Interviewer: The target is a RES domain-containing protein.

Target sequence: MILTSLTSLAYRIHVPRYASTPTSGAGAATHGGRLNRIGVNALYLSLEPETALAEYRQTSNLLPPGLIVSYELVVEPLVDFRNGPSAAFDPLWNDFNCDWRKLYFNDHIEPPTWIIGDMVIAAGAKGIIFKSVINNGGDHGDNSSIGTNVVLYNDMLAASDKLSVYDPQNTLPANQDSWK

Starting minibinder: MKPEEFIKRIKKKLKEKYGLEVIGGIDDELIIFIIEFNGKTFNYGEPPPEDDNFSDEEFEEALDEIYSMLENN

Backbone model:
């Protein structure tokens, strides 16, 4: 595996009721995610706000109401997969971009990316930094939204790491009741 | 209705109306449907209600939004 450190701002769009707990990986843990099996806390972020928006639009052609949250990250080590498969990675990483939703939701098959997530955790890494691969369904070309994503495994974070919300105007909701 | 029943019923309606087999499930904060229709891929995401209980009106609204999305493209 190729390892790196990250000091960066990061971004994610949340459904409003989850914006009161914006560092939580519990939603992904409950249902499983792209790179985490059920029971593994994971937080999916983008390093650019436009990437976060494009990732959110991938979940719906009709853009539901959402709140962008900014984060400050200082995290080491992360697995650096920005350049894709190589001799530094197990051949299983060739399946990194599998259709995990089809595999899990419809075929009832554990996605290979859940095993990739297990490999990262077993190696003592805090997550994966990788290219966002966004295919817009419109008339646009293949470069419409190229950026960088990171998944963080919350339970791997140490005291030396930083994952905090950047909300200098205190605009995020304090709890879920604020949205009623 | 619970999110699993909501997903099942949306899938049933799309199969009945358009003959479609769709991908549908829960991804973190959203229920997600991935719909192949007329050579295009459409994605529809909806947050479940706070109590995980969809009303019949919420179901019909979601279904109408999906129909409109497919038919306007």
């Amino acid at each position: 595996m190729i390892l790196t450190s990250l000091t960066s701002l990061a971004y994610r769009i949340h459904v409003p009721r989850y914006a009161s707990t914006p560092t939580s990986g519990a939603g992904a843990a409950t249902h499983g995610g792209r790179l985490n099996r059920i029971g593994v806390n994971a937080l999916y972020l983008s390093l650019e706000p436009e990437t976060a928006l494009a990732e959110y639009r991938q979940t719906s052609n009709l853009l539901p109401p959402g709140l962008i949250v900014s984060y400050e990250l200082v995290v080491e080590p992360l697995v650096d997969f920005r350049n894709g498969p190589s001799a530094a990675f197990d051949p299983l990483w060739n399946d990194f971009n599998c259709d995990w939703r089809k595999l899990y939701f419809n075929d009832h098959i554990e996605p290979p990316t859940w095993i990739i997530g297990d490999m990262v955790i077993a190696a003592g890494a805090k997550g994966i930094i990788f290219k966002s691969v966004i295919n817009n369904g419109g008339d646009h070309g293949d470069n419409s939204s190229i950026g960088t994503n990171v998944v963080l495994y919350n339970d791997m974070l140490a005291a030396s790491d930083k994952l905090s919300v950047y909300d200098p105007q205190n605009t995020l909701p304090a709890n879920q009741d604020s949205w009623k | 209705m619970k999110p699993e029943e909501f997903i099942k019923r949306i899938k049933k309606k799309l199969k009945e109306k358009y003959g479609l087999e769709v991908i549908g499930g829960i991804d973190d904060e959203l229920i997600i449907f991935i719909i192949e229709f007329n050579g295009k891929t459409f994605n529809y995401g909806e947050p479940p209600p706070e109590d995980d209980n969809f009303s019949d009106e919420e179901f019909e609204e979601a279904l109408d939004e999906i129909y409109s999305m497919l038919e306007n493209n």

Designer: Every structure and binding effect here is a computational prediction, not a measurement.

Interviewer: Is Ile26Gln+Pro48Glu in the binder likely to strengthen binding?

Designer: Yes, likely, and both mutations carry forward. On the binder's first strand, Ile26 simply rests against target His31. Gln26 keeps that contact and adds a hydrogen bond, plausibly a better match for a polar ring. Loop position 48 bonds to target Arg17 through its backbone either way. Neither mutation can take sole credit.

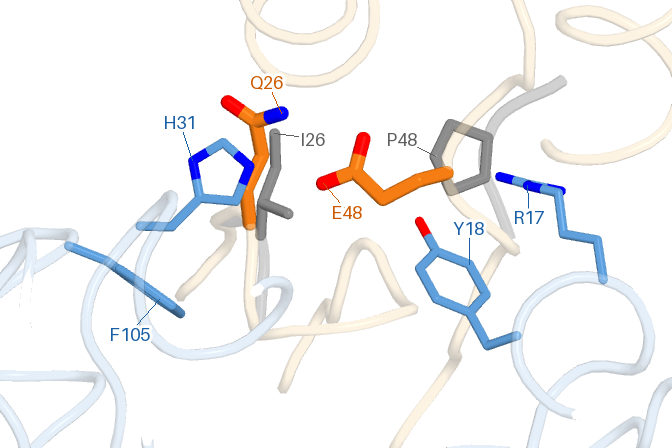
Ile26Gln+Pro48Glu, with old side chains gray and new ones orange, beside target Arg17, Tyr18, His31 and Phe105 in blue. Only one of the repeated predictions is pictured each time, with dashes for its possible hydrogen bonds; only those that persist from model to model count as bonds in the text.

Interviewer: Is binding preserved, improved or reduced following Lys11Thr+Glu46Ile?

Designer: Preserved, by prediction, and the best design so far stays unchanged. In the binder's first helix, the shorter Thr11 loses lysine's hydrogen bond to target Asn106, suggesting that bond is dispensable. Position 46, on the third strand, has no lasting contact before or after.

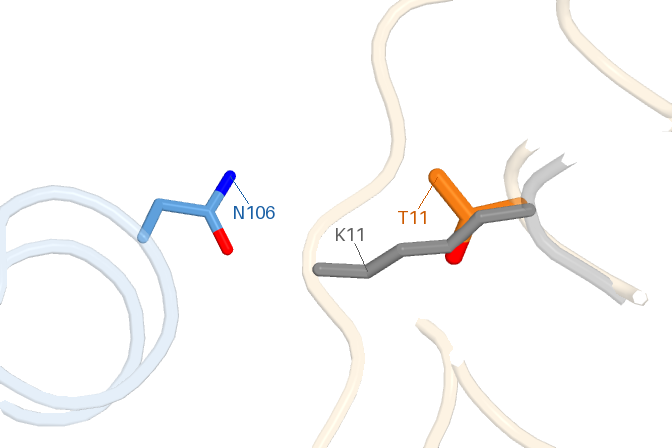
Lys11Thr beside target Asn106.

Interviewer: Is binding diminished in the Gly25Ser+Asp28Glu+Asn43Gln+Glu48Asn mutant?

Designer: Yes, predicted binding is diminished. Binder Ser25 gains a hydrogen bond to target Arg101, and Asn48 keeps its backbone bond. But Glu28, though still salt-bridged to target Arg12, lets go of target Ala28, and Gln43 loses hydrogen bonding to the target backbone at Gln58 and Asn61. The longer side chains may overshoot their partners.

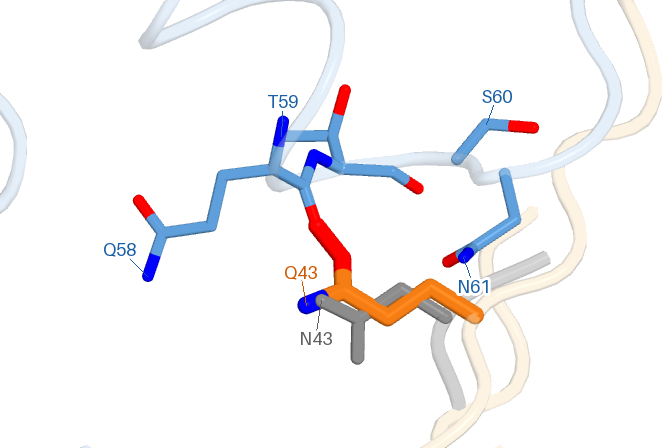
Asn43Gln beside target Gln58, Thr59, Ser60 and Asn61.

Interviewer: In which direction does Lys11Glu+Gly25Phe push binding?

Designer: Sharply downward in the prediction, with no reliable placement on the target. Binder Gly25 only grazes target Phe105, and there may be no room for a ring on that stretch of strand. The charge reversal at position 11 could also contribute.

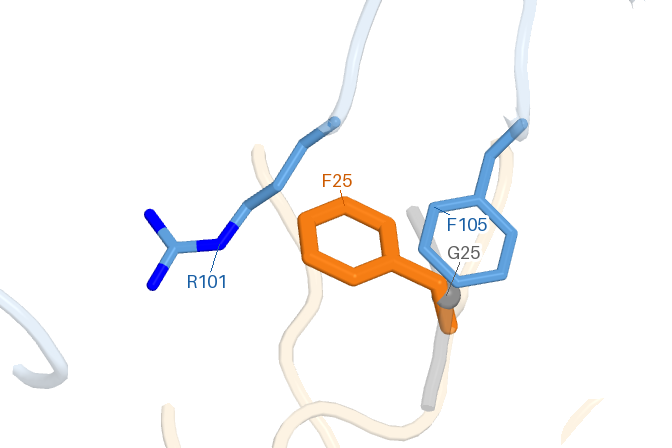
Gly25Phe beside target Arg101 and Phe105.

Interviewer: Is Val22Asn+Glu29Gln likely to strengthen binding?

Designer: No, it probably weakens it greatly. The binder's loop residue Glu29 forms a salt bridge with target Arg12 and hydrogen bonds to target His14 and the Val15 backbone. Glutamine, similar in shape but uncharged, loses these and keeps only some packing. That seems to outweigh the bond Asn22 adds to target Asn106.

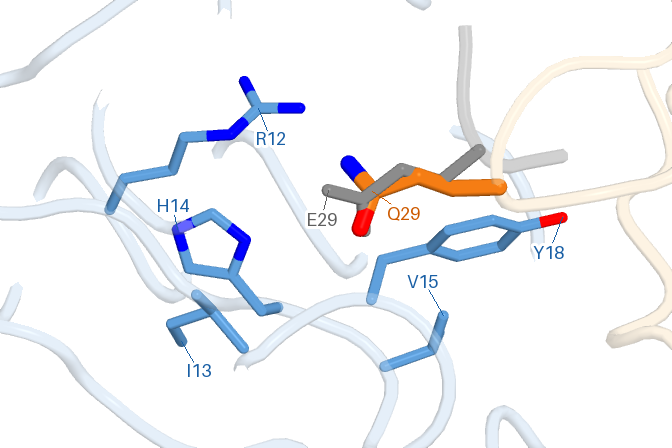
Glu29Gln beside target Arg12, His14, Val15 and Tyr18.

Interviewer: Does Gly24Ile+Glu65Gln preserve, improve or reduce binding?

Designer: It greatly reduces predicted binding. Binder Ile24 only brushes target Phe105, while Lys11 and Val22 lose their bonds to target Asn106 and Ile23 leaves target Arg101. A branched side chain may displace the first strand. In the second helix, Gln65 also loses most of glutamate's contact with target Leu62.

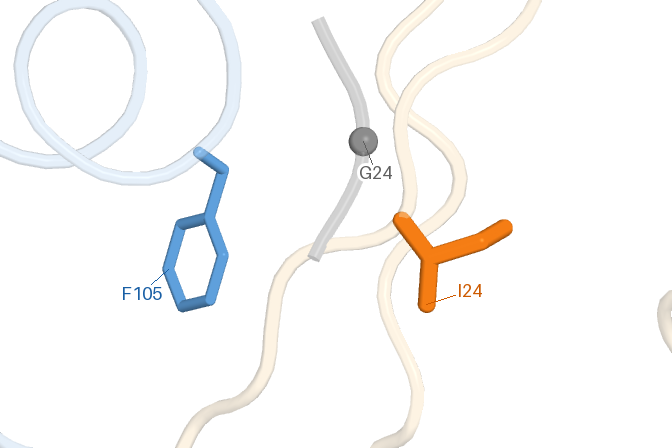
Gly24Ile beside target Phe105.

Interviewer: Is binding diminished with Gly25Gln+Gln26Thr+Asp28Tyr+Ile32Leu?

Designer: Yes, severely, according to a prediction that finds no convincing complex. Tyrosine lacks the charge that pairs binder Asp28 with target Arg12, and Gln25 adds bulk near target Phe105. The other mutations alter the partners of target His31 and Thr59, so the blame cannot be assigned.

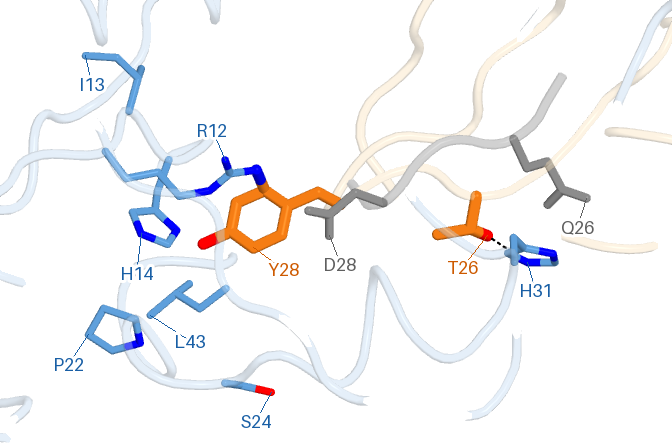
Asp28Tyr+Gln26Thr beside target Arg12, His14 and His31.

Interviewer: Which way does Asp27Leu+Ile32Tyr+Asn43Thr+Pro47Met push binding?

Designer: Far downward, as modelled, and the binder's position becomes uncertain. Leucine cannot reproduce the salt bridge from binder Asp27 to target Arg101. Larger residues might also crowd target Thr59, where Ile32 sits, and target Val15 and Pro64, where Pro47 sits. Thr43 adds a branch beside closely paired backbones.

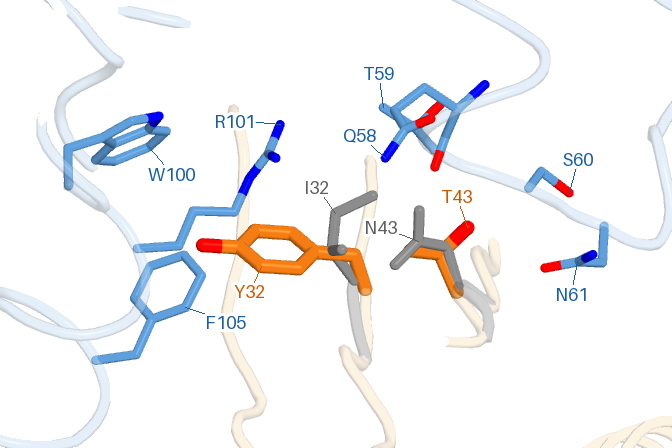
Asn43Thr+Ile32Tyr, overlaid on the earlier design's pose, beside target Gln58 to Asn61 and Arg101.

Interviewer: Is Phe42Tyr+Asn43Ser+Glu46Ile+Phe54Val likely to strengthen binding?

Designer: Yes, likely, and this mutant becomes the best design so far. On the third strand, Ser43 keeps asparagine's hydrogen bonds to target Gln58 and Asn61 and adds another to the backbone of target Ser60. Its small hydroxyl may fit this bend more closely. Binder Tyr42 and Ile46 hardly reach the target, and Val54 makes no lasting contact. Glu48 also picks up target Tyr18. Serine is a plausible contributor, but its effect isn't isolated.

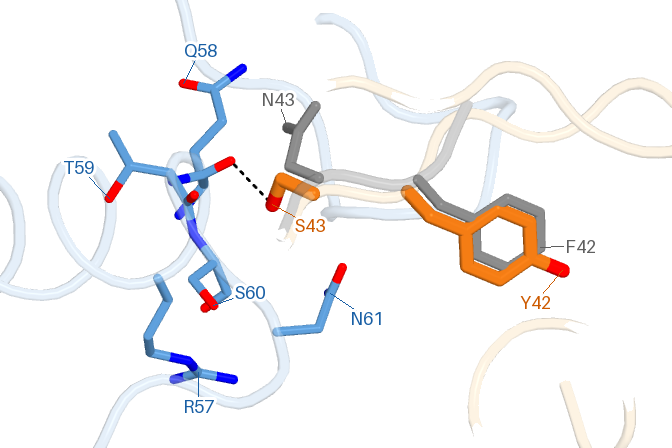
Asn43Ser+Phe42Tyr beside target Arg57 to Asn61.

Interviewer: Is binding preserved, improved or reduced following Asp28Gln+Pro47Lys?

Designer: Much reduced, by prediction, with no dependable bound arrangement. Gln28 removes the charge facing target Arg12, while Lys47 brings a charge to the nonpolar patch of target Val15 and Pro64. Either mismatch could be responsible.

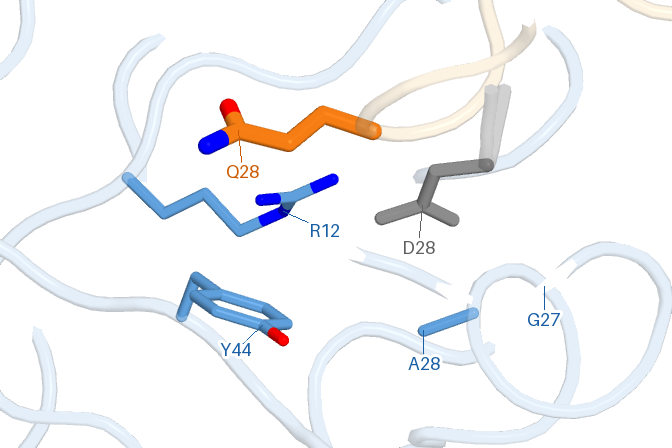
Asp28Gln beside target Arg12, Gly27 and Ala28.

Interviewer: Is binding diminished in the Gly25Leu+Tyr42Gln+Tyr44Phe+Glu50Asp mutant?

Designer: Yes, computed binding falls steeply, and the complex is too uncertain to interpret. Leu25 again puts bulk near target Phe105, and Asp50 shortens a loop residue lying against target Arg17 and Tyr18. Crowding at position 25 would fit the earlier mutants, but remains an inference.

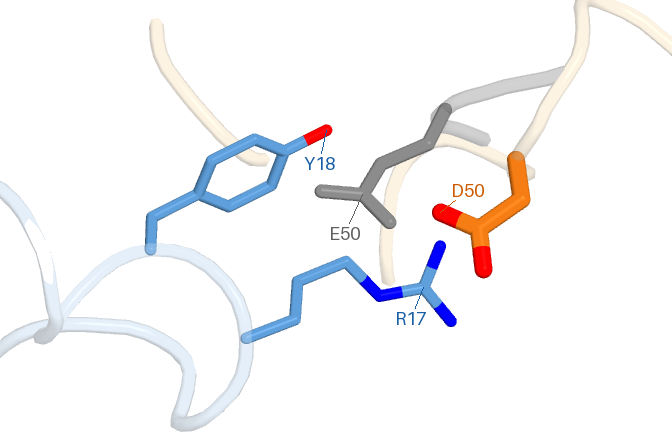
Glu50Asp, overlaid on the earlier design's pose, beside target Arg17 and Tyr18.

Interviewer: In which direction does Gly24Phe+Gln26Ile+Asp28Ser+Met69Phe push binding?

Designer: Strongly downward, in the prediction. Binder Phe24 gains contact with target Phe105 and Asn106, but Lys11, Val22 and Ile23 lose the same contacts as with Gly24Ile, again suggesting displacement. Ile26 gives up the hydrogen bond to target His31, and Ser28 trades the salt bridge to target Arg12 for a hydrogen bond. Phe69, like methionine, lies against target Leu62.

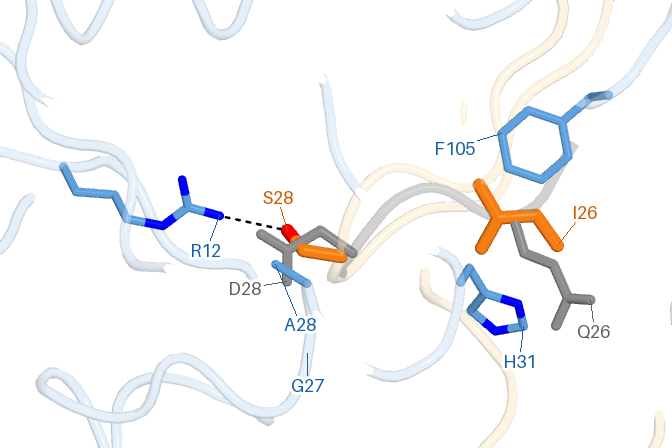
Asp28Ser+Gln26Ile beside target Arg12, Gly27, Ala28 and His31.

Interviewer: Is Asp27Asn+Glu48Tyr likely to strengthen binding?

Designer: No, it probably weakens it drastically, and no trustworthy complex emerges. Asn27 neutralizes the partner of target Arg101. Tyr48 puts a large ring where glutamate now touches target Tyr18 and hydrogen bonds to target His31. Lost charge, crowding or both could explain it.

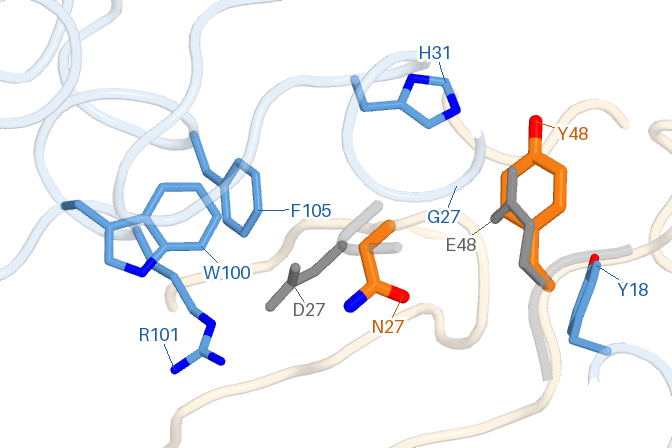
Glu48Tyr+Asp27Asn, overlaid on the earlier design's pose, beside target Tyr18, His31 and Arg101.

Interviewer: Does Ile23Gln+Ser43Asn+Tyr44Phe+Glu50Pro leave binding preserved, improved or reduced?

Designer: Greatly reduced, as modelled. Binder Ile23 nestles against target Arg101, Lys102, Phe105 and Asn106. Glutamine bonds to that helix's backbone but leaves its Arg101 and Phe105, suggesting the site prefers a hydrophobic residue. Asn43 loses the bonds to target Ser60 and Asn61, and Pro50 loses target Tyr18. Phe44 still meets target Leu62.

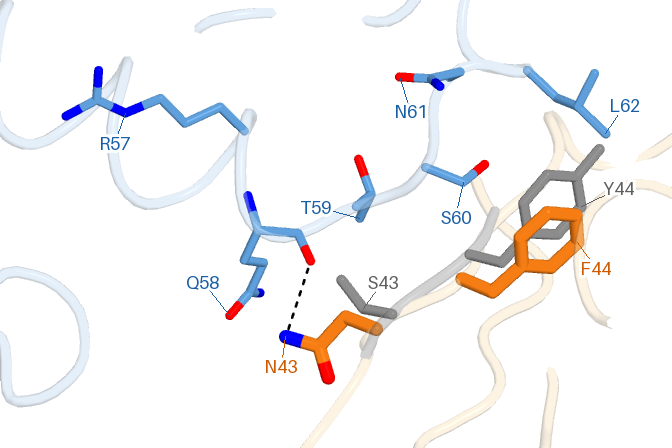
Ser43Asn+Tyr44Phe beside target Gln58 to Leu62.

Interviewer: Is binding diminished in the Ile23Gln+Gln26Phe mutant?

Designer: Yes, a large drop is predicted. Binder Gln23 now hydrogen bonds to target Asp99, but again abandons target Arg101 and Phe105. Phe26 touches target His31 without glutamine's hydrogen bond, and Glu48 slips away from target Tyr18. The new polar contact apparently cannot compensate.

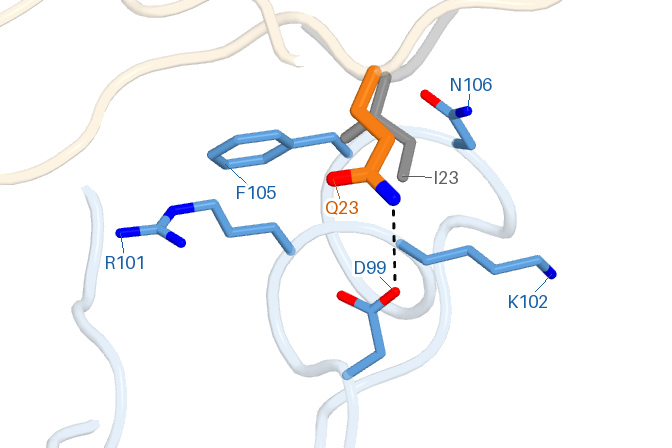
Ile23Gln beside target Asp99, Arg101, Lys102, Phe105 and Asn106.

Interviewer: Which way does Ile23Gln+Leu30Ile+Ser43Asn+Tyr44Phe push binding?

Designer: Far downward, by prediction. Binder Gln23 repeats its loss of packing, and Asn43 again drops the bonds to target Ser60 and Asn61. On the second strand, Leu30 spans target Val15 and Leu63, whereas the differently branched isoleucine reaches only the latter. Phe44 keeps its contact.

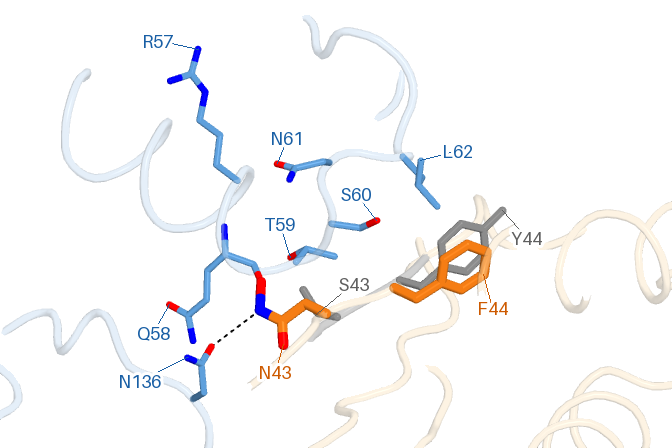
Ser43Asn+Tyr44Phe beside target Arg57 to Leu62 and Asn136.

Interviewer: Is Ile23His+Asp28Met+Thr41Leu+Glu65Met likely to strengthen binding?

Designer: No, it probably weakens it severely, leaving no credible binding position. His23 puts a polar ring at a hydrophobic contact, and Met28 cannot form a salt bridge with target Arg12. Binder Thr41 and Glu65 only skim the target, making their replacements less obvious suspects.

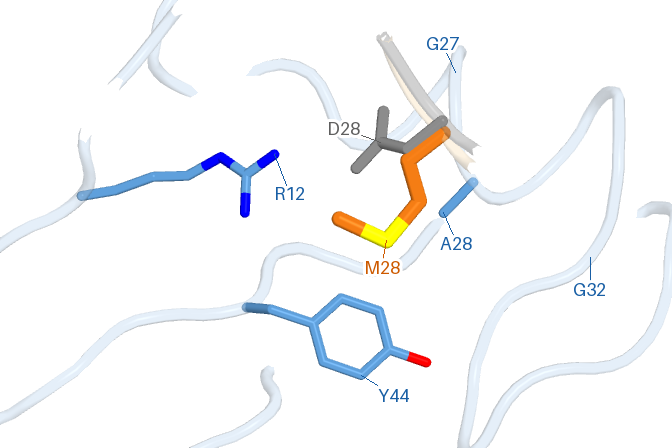
Asp28Met beside target Arg12, Gly27 and Ala28.

Interviewer: Is binding preserved, improved or reduced following Asp27Glu+Leu30Ala+Glu48Lys+Glu50Gln?

Designer: Predicted binding is reduced. Binder Glu27 keeps the salt bridge to target Arg101, perhaps why this mutant suffers less than those with a neutral residue there. Lys48 still bonds to target His31. However, the small Ala30 gives up most of leucine's packing, and Gln50 loses target Tyr18.

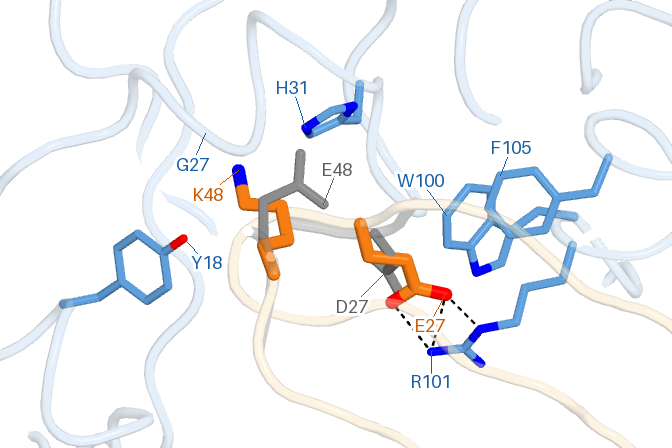
Glu48Lys+Asp27Glu beside target Tyr18, His31, Trp100 and Arg101.

Interviewer: Which design is best overall?

Designer: The one carrying Ile26Gln+Pro48Glu and Phe42Tyr+Asn43Ser+Glu46Ile+Phe54Val. It is predicted to bind far better than the start, with a confidently modelled interface.

Its sequence: MKPEEFIKRIKKKLKEKYGLEVIGGQDDELIIFIIEFNGKTYSYGIPEPEDDNVSDEEFEEALDEIYSMLENN

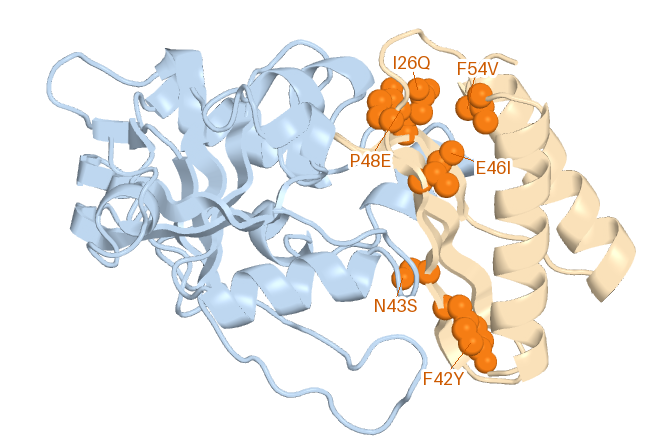
The final complex, with the target pale blue, the binder pale orange and side chains that differ from the start as orange spheres.

Interviewer: What does this target want from a binder?

Designer: The predictions favor acidic binder residues facing the target's arginines: Asp27 for Arg101, and Asp28 and Glu29 for Arg12. They favor hydrophobic packing, with Ile23 against the target helix bearing Phe105, and Leu30 and Pro47 against target Val15. They also favor well-fitted polar groups: Gln26 and Glu48 at target His31, and a small Ser43 along the target backbone from Gln58 to Asn61.

They argue against neutralizing the acids at binder positions 27 to 29, making position 23 polar, shrinking Leu30, enlarging Ser43, or adding side chains at Gly24 and Gly25. Since every mutant combines changes, each of these preferences is an inference.